The target is a bacterial YcfA family protein.

Target sequence: MQRDKSKVEKGLLTKGFRVNENDHHYFIYYTQECKKTTVKTKTSHTKKMKTISDHLLSQMAKQCRLTKSDFLDLIDCPLTQDKYEQILKDRDILK

Starting minibinder sequence: SERRFLELTQEMKGIAKHFDGFNYDQMALLNAMEQNLGNKDLLLEIVEWLKDEVEHAKKHSKSPRKRALYARFIKVAKEFIKVLEQ

Nothing here was measured: all structures and effects on binding are computed predictions.

Problem: The W49F variant and the running best, here the starting design, are predicted to bind the target about equally. True or false?

Solution: False; the variant is predicted to bind far worse. In the binder's third helix, Trp49 rests against target Lys42, Leu56, Gln59, Met60 and Gln63, with a backbone hydrogen bond to Lys42. The smaller phenylalanine may cover too little of this patch, but the variant cannot be placed reliably on the target, so its contacts are unknown. Trp49 stays.

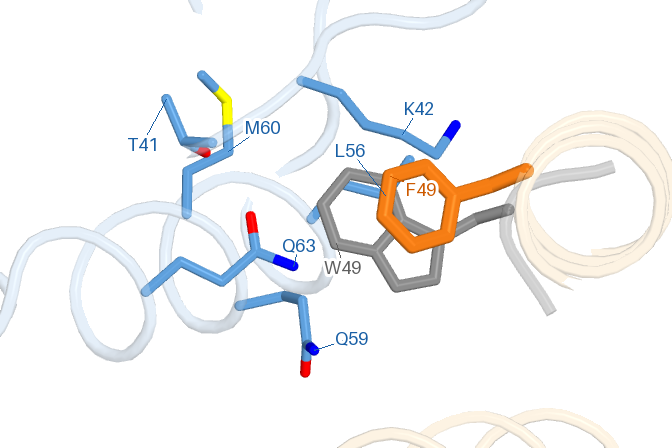
W49F with target residues including Lys42, Leu56 and Gln63, showing the old side chain in gray, the new one in orange and the target's residues in blue. Here and below, any dashes link polar atoms that lie close in one sampled model; the discussion ignores those that don't recur across predictions.

Problem: Is predicted binding to the target diminished in the E55Q variant?

Solution: No, predicted binding is about the same. Neither glutamate nor its neutral counterpart makes a steady target contact from this third-helix position, which may be why the charge matters little. Elsewhere, binder Glu48 gains contact with target Met49, and binder Leu29 loses target His55. The mutation is not kept.

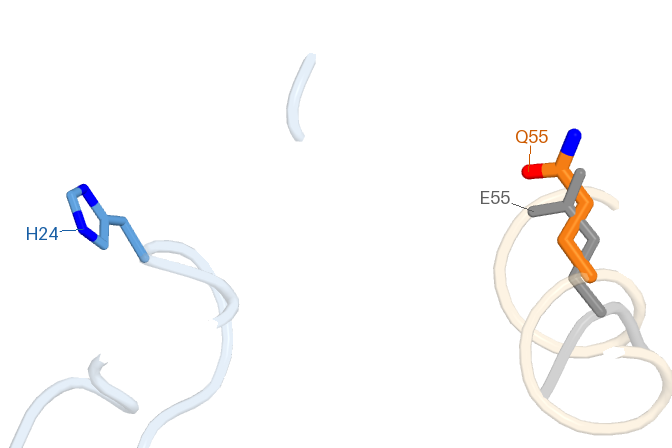
E55Q, shown with target His24.

Problem: True or false: M27G+Q35K is predicted to make the design a weaker binder.

Solution: False; it is predicted to bind more strongly. Both positions lie in the second helix and lack steady target contacts before and after, so the effect seems indirect, and neither mutation can be credited alone. In a binder loop, Asn23 now touches and hydrogen-bonds to target Gln63, and Tyr24 meets target Gln59. Binder Asp25 gives up its salt bridge to target Lys62, and binder Trp49 loses target Gln59 and Met60. This variant becomes the running best.

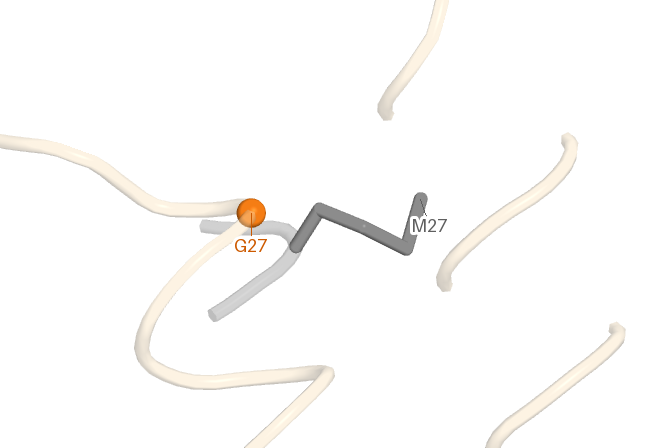
M27G, with no target residue near enough to be drawn.

Problem: Is E53Q+H60K likely to strengthen binding?

Solution: No, it is predicted to weaken binding greatly. In the third helix, binder Glu53 hydrogen-bonds to target Tyr26 and Gln63; glutamine loses both bonds and only leans on target Lys42. Binder His60 has no steady contact, whereas lysine brings a positive charge close to target Lys40. Binder Trp49 also loses its backbone hydrogen bond. Lost bonds and repulsion may both contribute, and the pair is dropped.

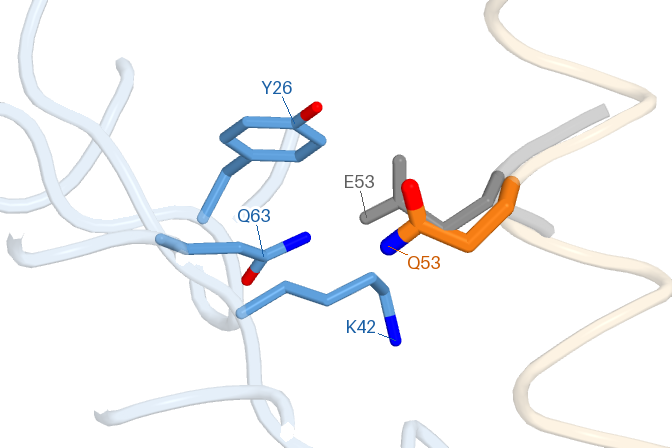
E53Q with target Tyr26, Lys42 and Gln63.

Problem: Is it correct to say that W49F, now added to M27G+Q35K, outperforms the running best in predicted binding?

Solution: Incorrect; it is predicted to underperform by a wide margin. Binder Phe49 still touches target Lys42 and Leu56, but loses target Gln63 and the backbone hydrogen bond to Lys42. Binder Leu29 also parts from target Leu56. Phenylalanine lacks tryptophan's breadth and ring NH, and in this background a new salt bridge from binder Asp52 to target Lys42 apparently cannot compensate. Trp49 is retained.

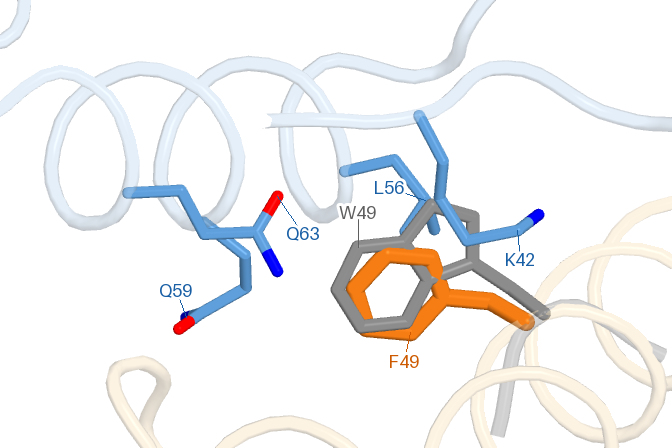
W49F with target Lys42, Leu56, Gln59 and Gln63.

Problem: The D25L+E45V variant and the running best are expected to bind about equally. True or false?

Solution: False; much weaker binding is expected. Binder Asp25, in a loop, has a backbone hydrogen bond with target Gln59. Binder Glu45, in the third helix, lies against target Met49, Ser53 and Leu56 and hydrogen-bonds to both the side chain and backbone of Ser53. Valine's side chain cannot form those bonds, a plausible cost, but no dependable model of the complex emerges and either mutation could be responsible. Neither is kept.

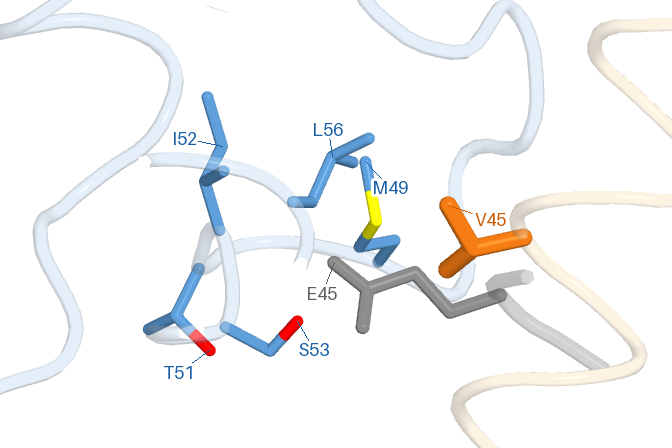
E45V with target residues including Met49, Ser53 and Leu56.

Problem: Is modelled binding diminished in the D52W variant?

Solution: Yes, modelled binding falls sharply. Binder Asp52, in the third helix, hydrogen-bonds to target His45. Tryptophan trades that bond for contact with target Tyr26, Lys42 and His45. Although some contacts of the starting design return, binder Asn23 and Tyr24 lose target Gln63 and Gln59, respectively. The bulky ring may shift the binder at the loop's expense. Asp52 stays.

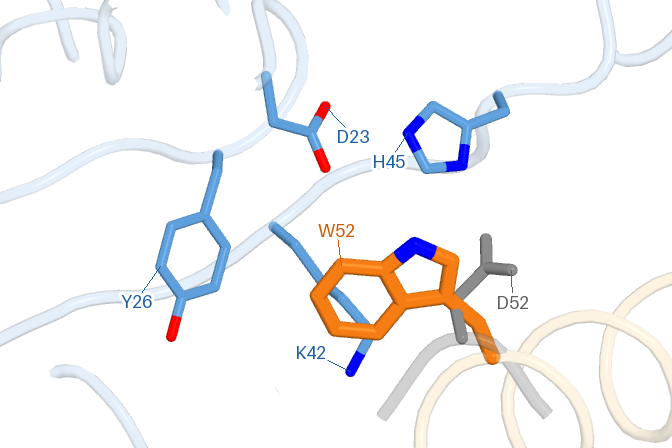
D52W with target Asp23, Tyr26, Lys42 and His45.

Problem: True or false: A32L+D52Y weakens predicted binding.

Solution: True; predicted binding is far weaker. In the second helix, binder Leu32 touches target His55 as alanine does, but binder Leu29 and Leu42 both lose that histidine, suggesting crowding. Binder Tyr52 spreads across target Asp23, His25, Tyr26, Lys42 and His45, yet lacks aspartate's hydrogen bond to His45. A broader footprint need not be a better fit, though the two effects cannot be separated. The running best is unchanged.

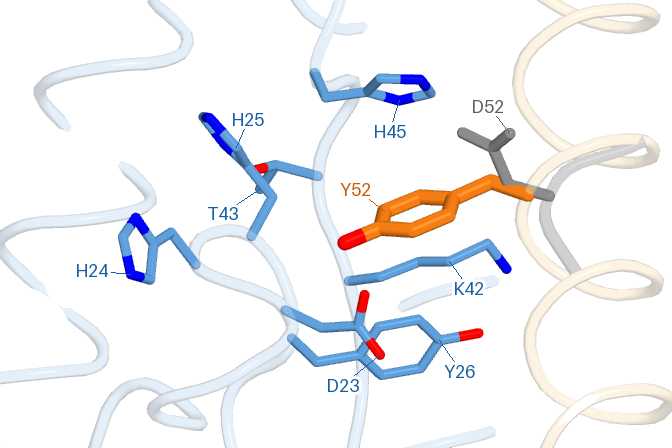
D52Y with target residues including Asp23, His25, Tyr26, Lys42 and His45.

Problem: Is A32H likely to strengthen binding?

Solution: No, the prediction is a large loss. Binder His32 keeps alanine's contact with target His55 and adds a hydrogen bond to it. However, binder Leu42 loses His55, and binder Trp49 loses its backbone hydrogen bond to target Lys42. The larger side chain may make its own bond at the cost of the surrounding fit. Ala32 remains.

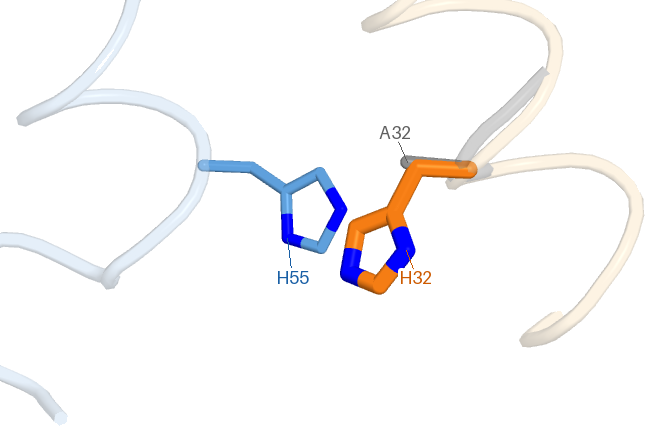
A32H beside target His55.

Problem: Is it correct to say that the A32S+N36K variant is predicted to outperform the running best?

Solution: Incorrect; its predicted binding falls far short. Binder Ser32 loses alanine's contact with target His55, while Lys36, in a binder loop, settles against this histidine, which asparagine only grazes. Binder Asn23 and Tyr24 also lose target Gln63 and Gln59. Polar serine may suit the spot less than a methyl group does, or lysine may tilt the binder. Both mutations are discarded.

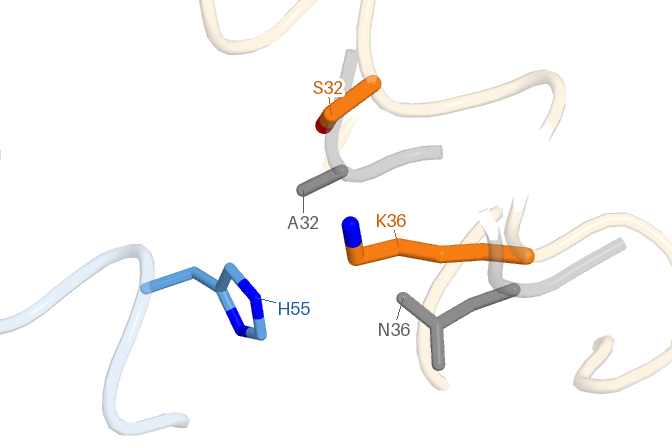
A32S+N36K with target His55.

Problem: The N23I variant and the running best bind about equally in the prediction. True or false?

Solution: False; the variant is predicted to bind worse. Binder Asn23 touches and hydrogen-bonds to target Gln63, whereas isoleucine, with no polar side-chain group, finds no steady partner. Binder Tyr24 also loses target Gln59, and binder Glu53 loses its bond to target Tyr26. A polar residue here probably helps hold the loop against the target. Isoleucine is not adopted.

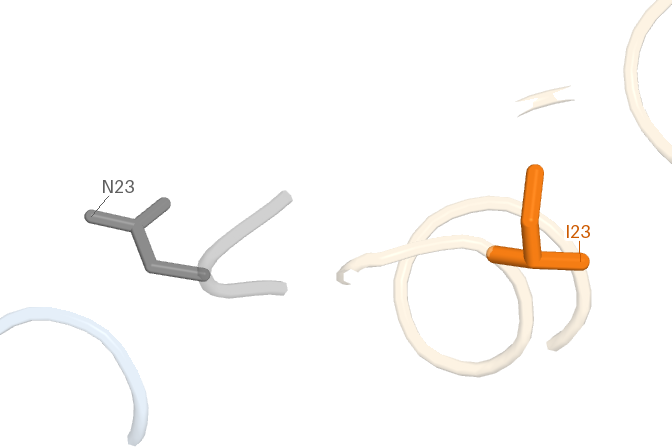
N23I, with the old binder laid onto the new pose and no target residue close enough to draw.

Problem: Is computed binding diminished in the L42F variant?

Solution: No, computed binding holds about level. Binder Leu42, in the third helix, sits against target His55. Phenylalanine preserves that contact and also reaches target Ser53. Either hydrophobic side chain seems sufficient, and the extra reach brings no clear benefit. The running best keeps Leu42.

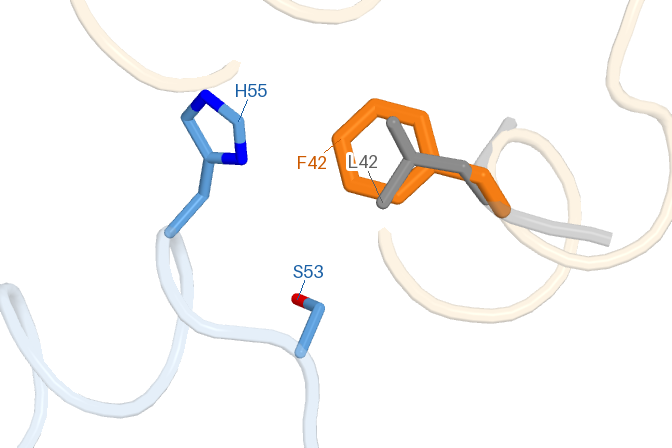
L42F with target Ser53 and His55.

Problem: True or false: N23D is expected to make the design a weaker binder.

Solution: False; it is expected to be a stronger one. Like asparagine, binder Asp23 touches and hydrogen-bonds to target Gln63. It adds a backbone-to-backbone hydrogen bond with that residue and a salt bridge to target Lys40. Aspartate has nearly the same shape as asparagine, so it probably supplies a complementary charge without disturbing the loop's fit. N23D joins M27G+Q35K in the running best.

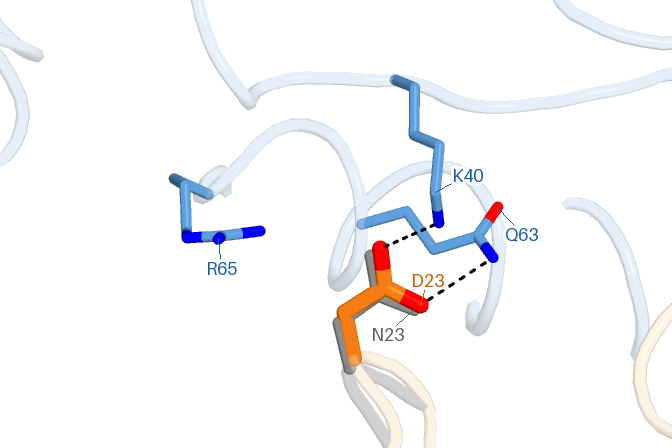
N23D with target Lys40, Gln63 and Arg65.

Problem: Is W49F+H56E likely to strengthen binding?

Solution: No, it is predicted to be roughly neutral. Binder Phe49 again keeps target Lys42 and Leu56 while losing Gln63 and the backbone hydrogen bond. Farther along the third helix, binder Glu56 rests on target Tyr26 as histidine does. Binder Asp52 exchanges its bond to target His45 for a salt bridge with target Lys42. The contacts do not explain why W49F is tolerated here; binder Asp23 or Glu56 may offset it. The pair is not carried forward.

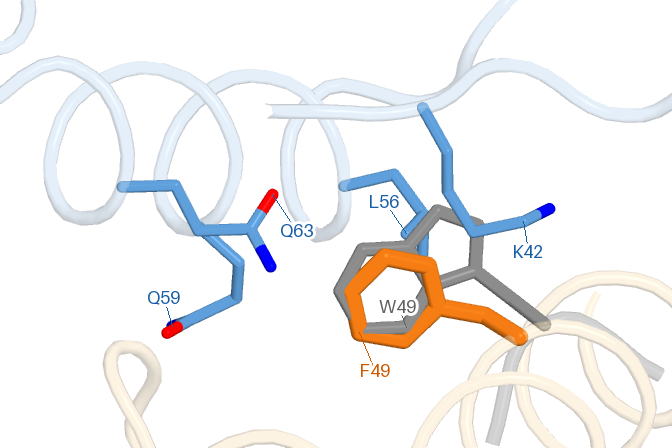
W49F alongside target Lys42, Leu56, Gln59 and Gln63.

Problem: Is it correct to say that the L44F+H56E variant outperforms the running best in modelled binding?

Solution: Incorrect; modelled binding is on par. In the third helix, binder Leu44 contacts target Met49, whereas phenylalanine only brushes target Thr46. Binder Glu56 retains target Tyr26. Binder Glu48 gains a hydrogen bond to target Ser44, and binder Glu53 a salt bridge to target Lys42, which may balance the lost hydrophobic contact. Neither mutation is kept.

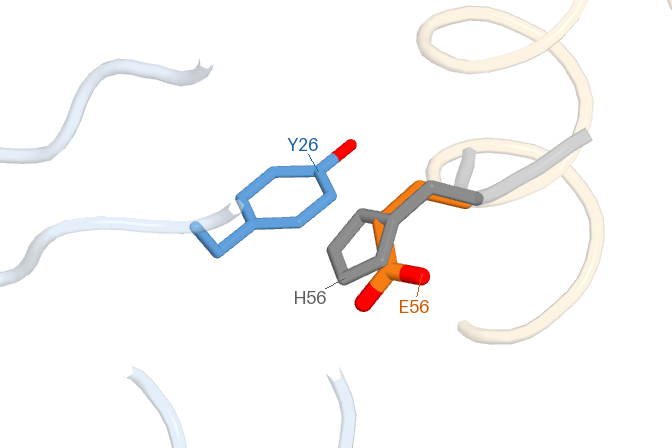
H56E beside target Tyr26.

Problem: The L29F+L44I variant and the running best have about equal predicted affinity. True or false?

Solution: False; the variant's predicted affinity is much lower. In the second helix, binder Phe29 touches the same target residues as leucine: His55, Leu56 and Gln59. Binder Ile44 loses target Met49 and scarcely reaches target Thr46. Since L44F+H56E tolerates a similar loss, a poorly fitting ring at position 29 is a possible cause, but the contacts do not settle it. Both leucines stay.

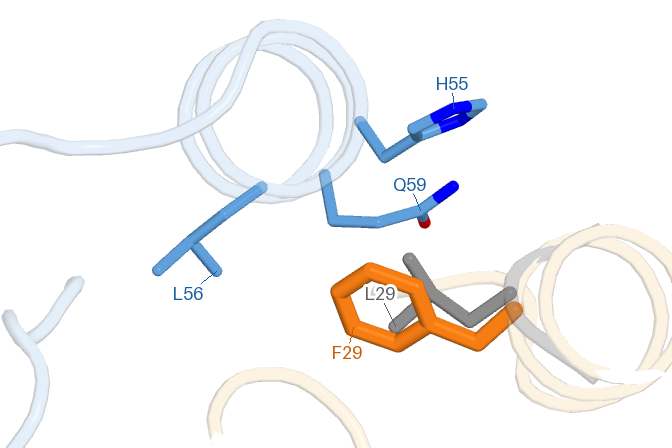
L29F with target His55, Leu56 and Gln59.

Problem: Is predicted binding diminished in the L42S+I46H variant?

Solution: Yes, predicted binding is diminished. Small, polar serine at binder position 42 loses leucine's contact with target His55. Binder Ile46 only skims that histidine, and His46 likewise just grazes target Ser53 and His55. Replacing two hydrophobic residues in the third helix may uncover this patch or loosen the binder's own packing. The pair is dropped.

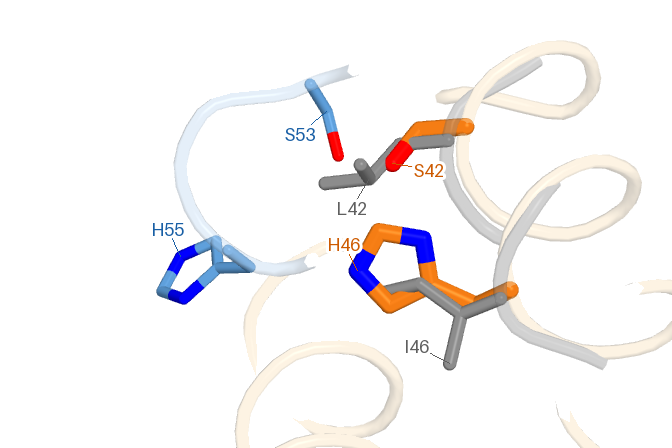
L42S+I46H with target Ser53 and His55.

The best design overall is M27G+Q35K+N23D. It has a confidently modelled interface and is predicted to bind far better than the starting design.

Final sequence: SERRFLELTQEMKGIAKHFDGFDYDQGALLNAMEKNLGNKDLLLEIVEWLKDEVEHAKKHSKSPRKRALYARFIKVAKEFIKVLEQ

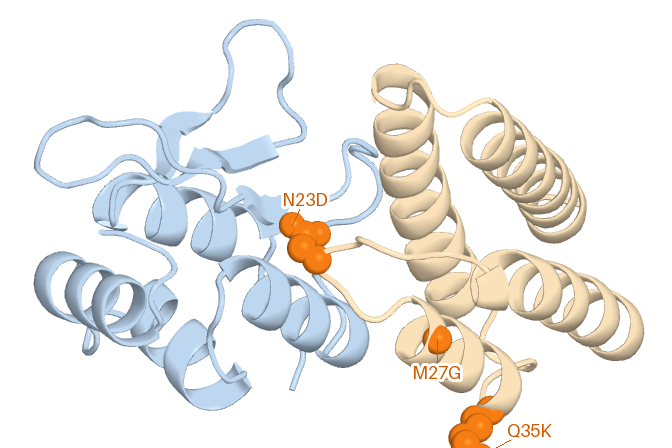
The final complex, with the target in pale blue, the binder in pale orange and the side chains that differ from the start as orange spheres.

Against this target, the predictions favor a binder loop held by polar contacts, with aspartate at position 23 pairing with target Lys40 and Gln63, and binder Tyr24 against target Gln59. They also favor binder Gly27 and Lys35 as a pair, although neither steadily touches the target.

Around target His55, the preferred binder residues are leucine at 29, alanine at 32 and a hydrophobic side chain, leucine or phenylalanine, at 42. Tryptophan is the safest choice at binder position 49, against target Lys42, Leu56 and Gln63; phenylalanine is tolerated only in the variant that also carries Asp23 and Glu56. Acidic binder side chains supply the flanking hydrogen bonds: Glu45 to target Ser53, Glu48 to target Thr46, Asp52 to target His45, and Glu53 to target Tyr26 and Gln63.

The predictions disfavor isoleucine at binder position 23, bulk at 32 and large aromatic rings at 52. With less certainty, because the evidence comes from paired mutations, they also argue against a ring at 29, polar replacements at 42 and 46, removing the acids at 25, 45 or 53, and placing a positive charge near target Lys40.